The target is a bacterial CRM domain-containing protein.

Target sequence: MKQLKGSERTYLRGLAHHLKPVVIVGEQGITDKLIQATNEALDLHELIKVKFNSFKEQKKALAQEIEERTQSEMVGMIGHIAMFYRQQPDPKKRSIQLPKRSQEEAA

Starting nanobody, numbered sequentially along the chain rather than by an antibody scheme: QLQLVESGGGLVQAGGSMRLSCAASRNIENYLVGWHRQAPGKQRELVAKILGDATKYADSVKGRFTISRDNTKNTVYLQMNSLKVEDTAVYYCAAFDFQSGNEYWGQGTQVTVSS

The predicted pose of the binder on its target:
Amino acid sequence: MKQLKGSERTYLRGLAHHLKPVVIVGEQGITDKLIQATNEALDLHELIKVKFNSFKEQKKALAQEIEERTQSEMVGMIGHIAMFYRQQPDPKKRSIQLPKRSQEEAA
Amino acid sequence: QLQLVESGGGLVQAGGSMRLSCAASRNIENYLVGWHRQAPGKQRELVAKILGDATKYADSVKGRFTISRDNTKNTVYLQMNSLKVEDTAVYYCAAFDFQSGNEYWGQGTQVTVSS
Repeated sequence: MKQLKGSERTYLRGLAHHLKPVVIVGEQGITDKLIQATNEALDLHELIKVKFNSFKEQKKALAQEIEERTQSEMVGMIGHIAMFYRQQPDPKKRSIQLPKRSQEEAA
Repeated sequence: QLQLVESGGGLVQAGGSMRLSCAASRNIENYLVGWHRQAPGKQRELVAKILGDATKYADSVKGRFTISRDNTKNTVYLQMNSLKVEDTAVYYCAAFDFQSGNEYWGQGTQVTVSS
């Protein structure tokens, strides 16, 4: 996945403001099953919130592990909630359109 | 701990419709829920999944099947329309609880589509 620009990260954080967390890191931490389910959540939503109910002191390291294992990008963290984005590779299936792409398409 | 019970399966003519239900023993509003199916001699495959407001379908069922939920009844549904013989399978409900990290499966319900 291409790295996001600062303006794109700011746009995604704005979109995420209205979202509820759909992934929760609970008592078992980051397991293979959690990563599989998080990949499915990213397939469904492209932009998700992950809440750290457990391991709050390690949340930055765990967020990096989520990025690496789901091939997503963390776009922000507020308190114990992190926001992750993974663009759908098929443009026809995307629910989020980044602002720079529309500008570059010269519509 | 969490029990999932599928119902609604049976025998149906090709072109017909059927609705499966997956009743949960407690609230599953925040769970990742999916319908899977396994035809004889084949590997189990994802049919549809739902998380929050978003749904996704296998290509083979798009436009014919609809996954939905009623959180007041702790139930997830699969509406199957325009059924084909190749839809014949045992259908399973599965749910993943992000808080506990546990995955739960029902016992399955048989769907048989006759020509």

Every structure and every effect on binding described here comes from computation, not from experiment.

If we introduce N102R in the binder's CDR3, what we see is steady predicted binding. Asn102 only grazes the target's Gln28, and arginine finds no lasting partner. A salt bridge appears elsewhere, between binder Lys56 and target Asp43, but the starting design remains the running best.

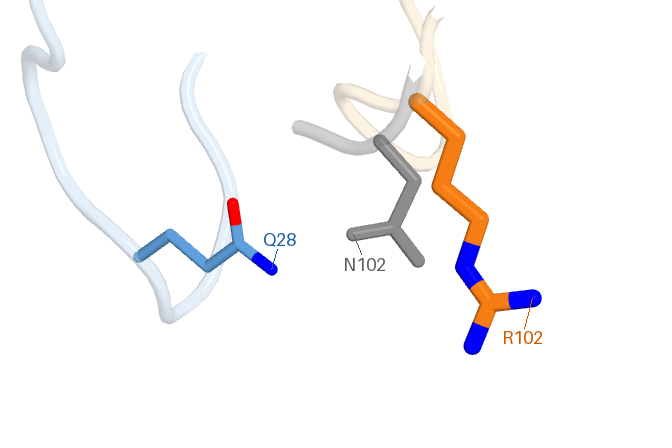
N102R beside target Gln28, with the old side chain in gray, the new one in orange and the target in blue. Throughout, dashed lines are the polar contacts of just the one model drawn; a bond that most other predictions lack is treated as absent in the text.

In the model, N102H appears to be neutral. Histidine brushes target Gln28 much as asparagine does, while binder Leu51 picks up a contact with target Leu44. Position 102 seems too peripheral here to matter much, and we keep the asparagine.

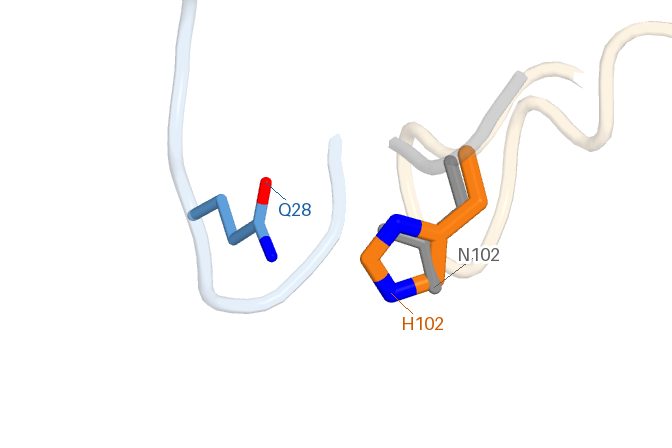
N102H beside target Gln28.

The predicted effect of E103D, also in CDR3, is negative. Glu103 forms a salt bridge with target Lys33, and with aspartate the binder can no longer be placed reliably. The charge is unchanged but the side chain is one methylene shorter, so reach probably matters.

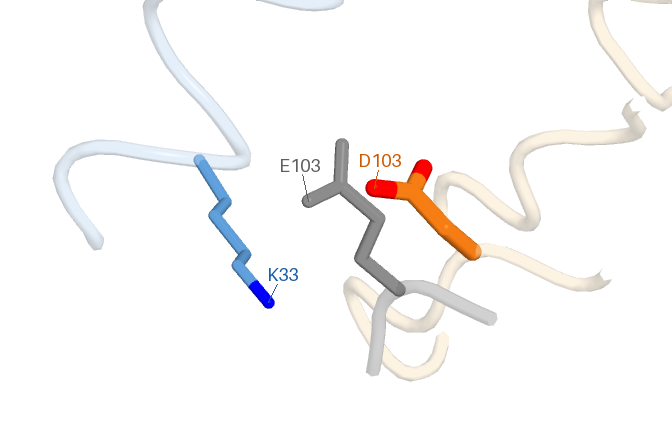
E103D with target Lys33.

If we introduce F96E/E103F in CDR3, we get looser predicted binding. Phe96 lies against Lys33, Leu34 and Ala37 on a target helix, and Glu103 pairs with that same lysine. The variant, which has no well-defined binding mode, puts a charge on a largely nonpolar patch and removes the salt bridge. Either could be costly, and we cannot separate them.

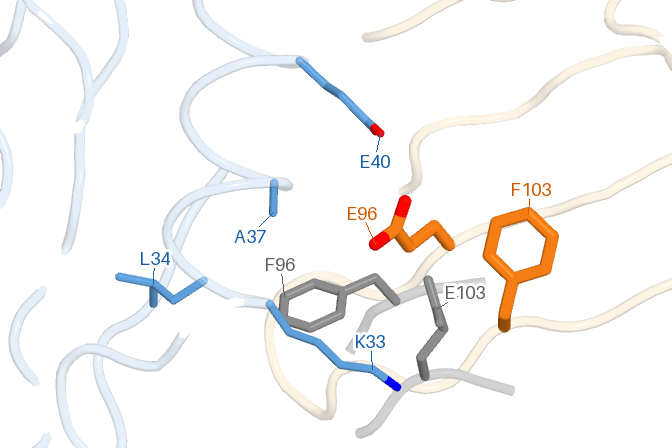
F96E/E103F with target Lys33, Leu34, Ala37 and Glu40.

By the calculation, Q99S in CDR3 appears to compromise binding. Gln99 rests on target Ile24, and with serine the docking becomes uncertain. Glutamine's methylenes can cover a hydrophobic neighbor, so the shorter serine may simply offer less surface.

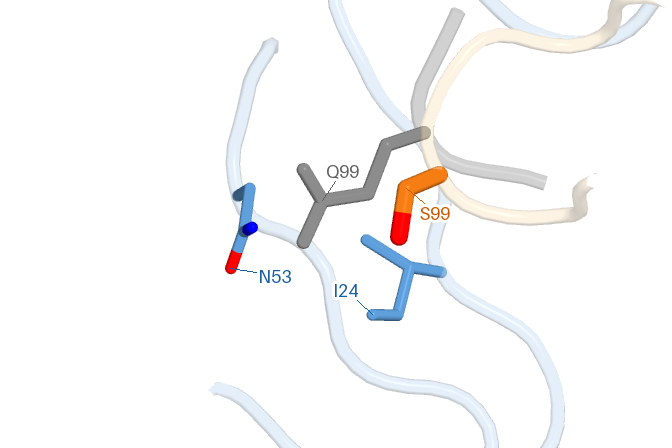
Q99S with target Ile24 and Asn53.

The effect of G52L/Q99S on predicted binding is neutral. Gly52 in CDR2 has no stable contact, whereas leucine reaches target Val22. Ser99 now sits against target Ile24, although binder Phe98 loses its contact with that residue. Since Q99S alone is unfavorable, Leu52 seems to compensate for it. With no net gain, neither mutation is carried forward.

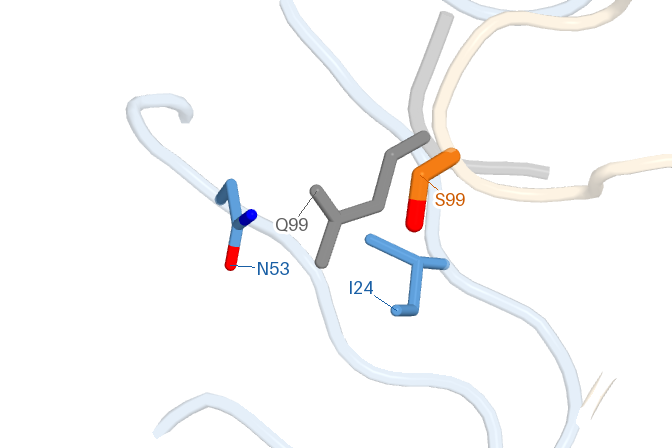
The Q99S mutation of this pair, with target Ile24 and Asn53.

With F96W, what we see is weaker predicted binding. Phenylalanine fits against target Lys33, Leu34 and Ala37, but the tryptophan variant finds no dependable orientation. Being aromatic is evidently not enough, and the larger indole may be hard to seat against this helix.

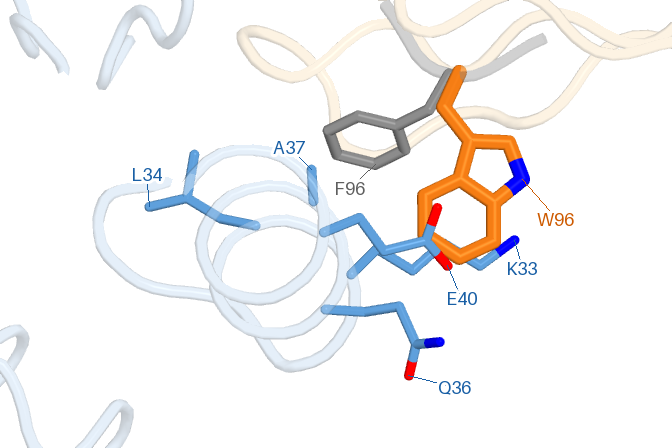
F96W with target Lys33, Leu34, Gln36, Ala37 and Glu40.

In the model, L32I in CDR1 appears to weaken binding. Leu32 contacts target Ala37 and Glu40, and with isoleucine the complex is poorly defined. The two are alike in size and hydrophobicity, which points to shape: branching next to the backbone may fit badly here.

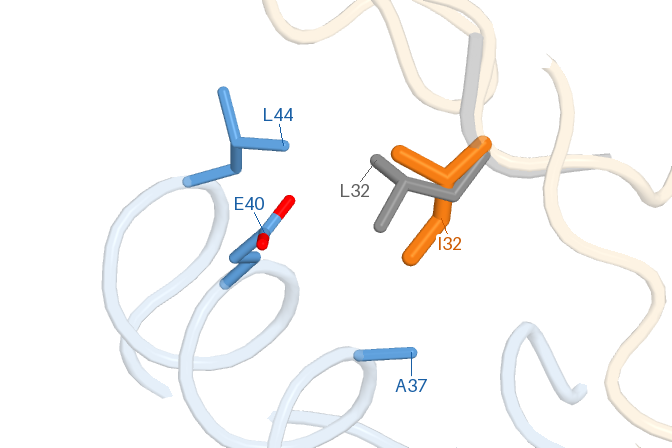
L32I, laid onto the earlier design's pose, with target Ala37, Glu40 and Leu44.

The computed effect of L51S in CDR2 is negative. Leu51 nestles among target Val22, Ala41 and His45, with a backbone hydrogen bond to the histidine. Serine gives no trustworthy arrangement, plausibly because a small polar group cannot replace that nonpolar packing. The starting design is still the running best.

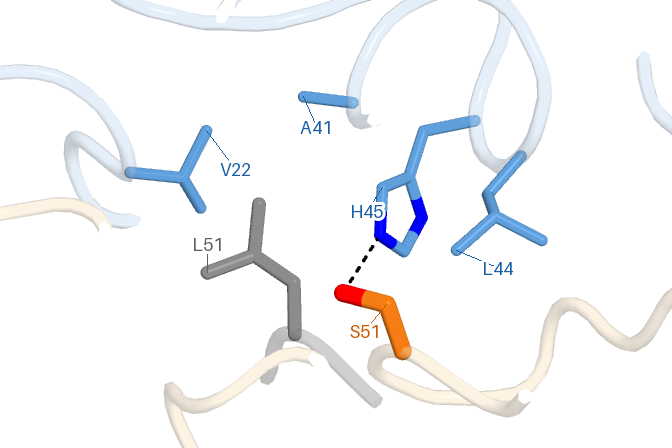
L51S with target Val22, Ala41, Leu44 and His45.

If we introduce G52I/A54G in CDR2, what we see is tighter predicted binding. Ile52 lightly touches target Val22 and His45, where glycine had no steady partner, while Gly54 only skims target Leu44 and His45, which alanine packed against. Binder Lys56 gains a salt bridge to target Asp43, and binder Phe98 lets go of Val22. The loop may be settling differently, but neither mutation can be credited alone. Both go forward in the new running best.

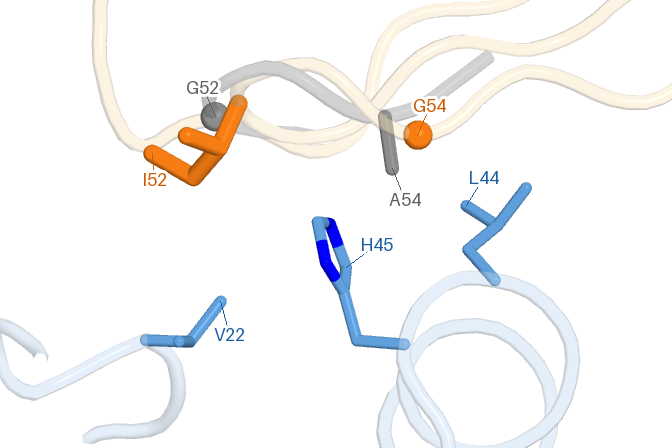
G52I/A54G with target Val22, Leu44 and His45.

On this new background, F96Y appears to compromise predicted binding. Tyrosine keeps the contacts with target Lys33 and Ala37 but loses Leu34. Binder Phe98 also loses Leu34, binder Lys49 stops packing against target Glu40, and the bridge from Lys56 to target Asp43 disappears. One added hydroxyl seems enough to shift the interface, consistent with a site that has little spare room.

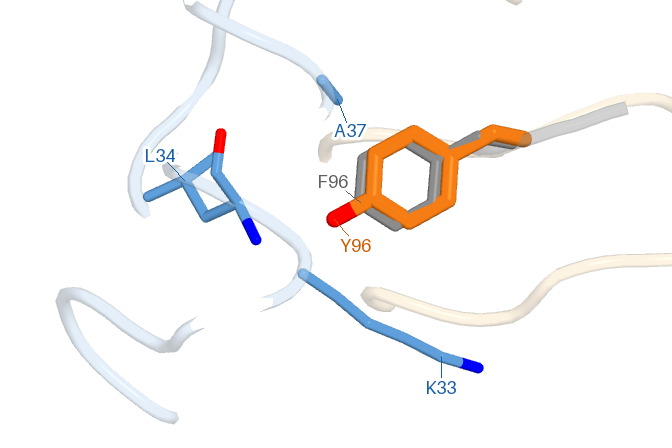
F96Y with target Lys33, Leu34 and Ala37.

The predicted effect of L51F is strongly negative. Leucine's fit among target Val22, Ala41 and His45 gives way to a complex that cannot be modelled with confidence. Taken with the serine result, this suggests that the position needs a nonpolar side chain of moderate size, and that a rigid ring is too much.

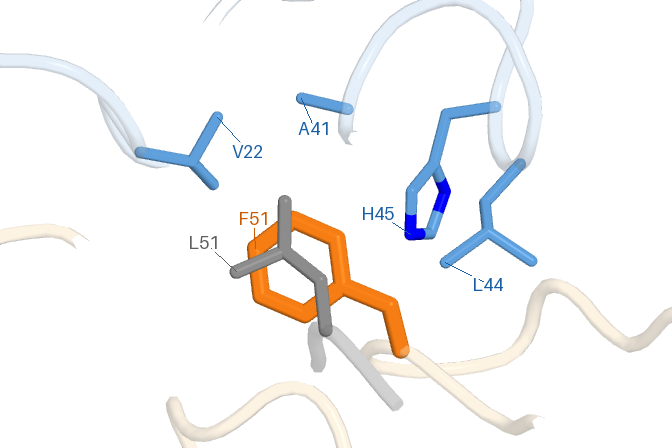
L51F with target Val22, Ala41, Leu44 and His45.

If we combine the two as L51F/F96Y, we see much looser predicted binding. The variant alters both the CDR2 contact around target Val22 and the CDR3 contact around target Leu34, and no convincing pose emerges. Each mutation is unfavorable alone, and neither rescues the other.

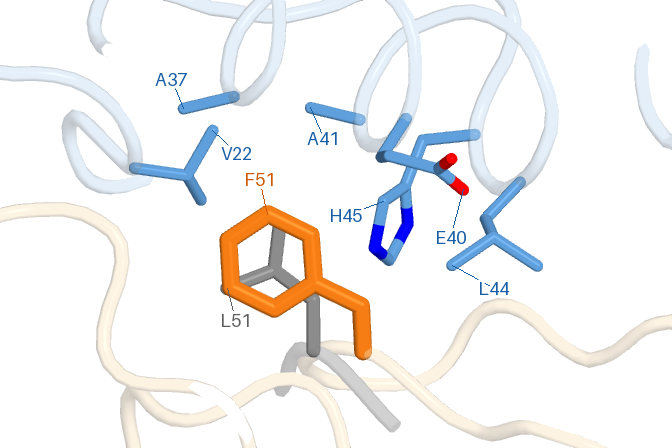
The L51F mutation of this pair, with target Val22, Ala37, Glu40, Ala41, Leu44 and His45.

By the calculation, K49R/Q99I appears to impair binding. Lys49 in CDR2 forms a salt bridge with target Glu40 and lies along both Glu40 and Leu44. Arginine preserves the interactions with Glu40 but not with Leu44, while Ile99 meets target Ile24 as glutamine does. The lost Leu44 contact might contribute, but the contacts change little and do not tell us which mutation is responsible. The G52I/A54G design remains the running best.

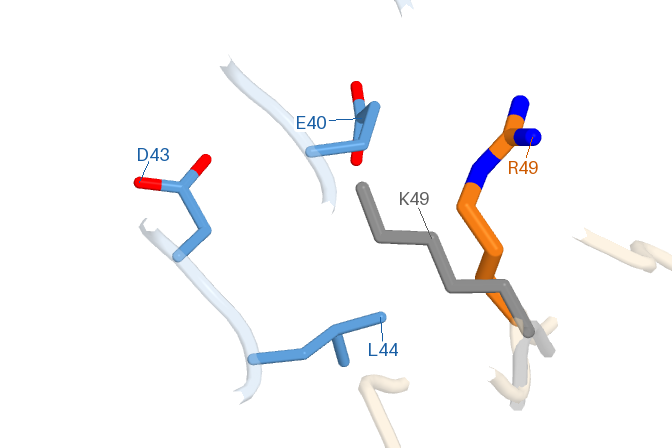
The K49R mutation of this pair, with target Glu40, Asp43 and Leu44.

The effect of L32H on predicted binding is strongly positive. Histidine keeps leucine's contact with target Ala37 and gives up Glu40, and CDR2 rearranges its contacts. Binder Leu51 now meets Glu40, losing target Ala41 and its backbone hydrogen bond to target His45. Binder Asp53 takes up His45, with both packing and a backbone hydrogen bond, while binder Lys49 leaves target Leu44, so that contact is not essential. The histidine's own contacts do not explain so large a gain, which may come from this reseating. The variant becomes the running best.

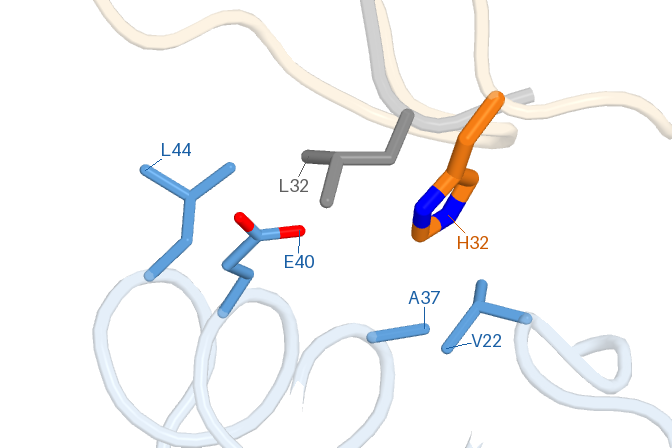
L32H with target Val22, Ala37, Glu40 and Leu44.

If we then introduce I52L/G54A, what we see is far weaker predicted binding. In the running best, Ile52 sits against target Val22 and Gly54 just skims target Leu44, whereas the variant has no reliable placement. Leu52 and Ala54 were tolerated together in G52L/Q99S, so the penalty seems to depend on context. Perhaps the arrangement with His32 needs isoleucine's shape, glycine's flexibility or both, and we keep the pair.

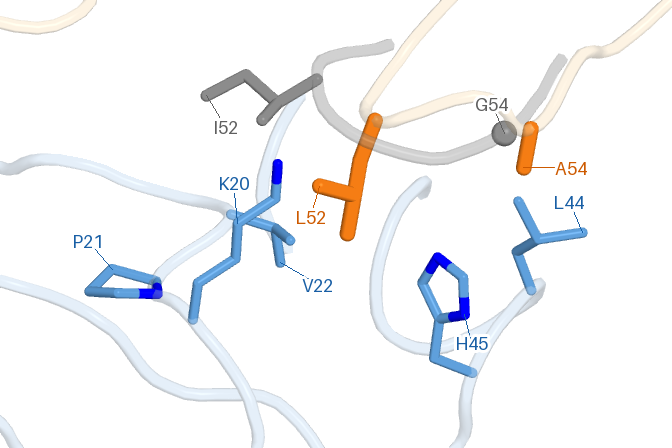
I52L/G54A, laid onto the earlier design's pose, with target Lys20, Pro21, Val22, Leu44 and His45.

The best design overall is L32H/G52I/A54G, which has a confidently modelled interface and is predicted to bind far better than the start.

Final sequence: QLQLVESGGGLVQAGGSMRLSCAASRNIENYHVGWHRQAPGKQRELVAKILIDGTKYADSVKGRFTISRDNTKNTVYLQMNSLKVEDTAVYYCAAFDFQSGNEYWGQGTQVTVSS

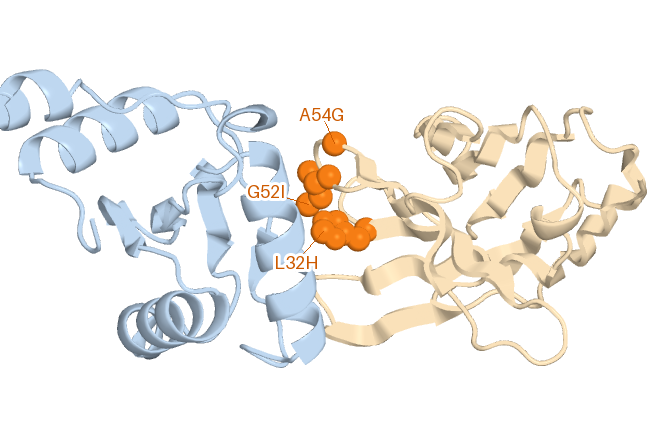
The whole final complex, with the target in pale blue, the binder in pale orange and the L32H/G52I/A54G changes as orange spheres.

For this target, the predictions favor a CDR3 with two phenylalanines surrounded by polar contacts. In the final model, Phe96 lies on target Lys33, and Phe98, which was never varied, covers target Val23, Ile24, Leu34 and Ala37. Glu103 supplies an acid long enough to pair with Lys33. Gln99 hydrogen bonds to target Asn53 and, backbone to backbone, to target Glu27. Ser100 and Asn102 hydrogen bond to target Gln28, although position 102 tolerated substitution in the starting design.

In CDR1 and CDR2, they favor histidine at 32 against target Ala37, leucine at 51, and isoleucine at 52 on target Val22, paired with glycine at 54. Binder Lys49 and Lys56 both offer positive charge to target Glu40, and binder Asp53 holds target His45.

They disfavor larger rings at 96, serine or phenylalanine at 51, isoleucine at 32, a shorter acid at 103, serine alone at 99 and, in the His32 design, leucine at 52 together with alanine at 54. Many of these look like conservative changes, so the modelled interface seems to ask for the right length and branching as well as the right chemical class.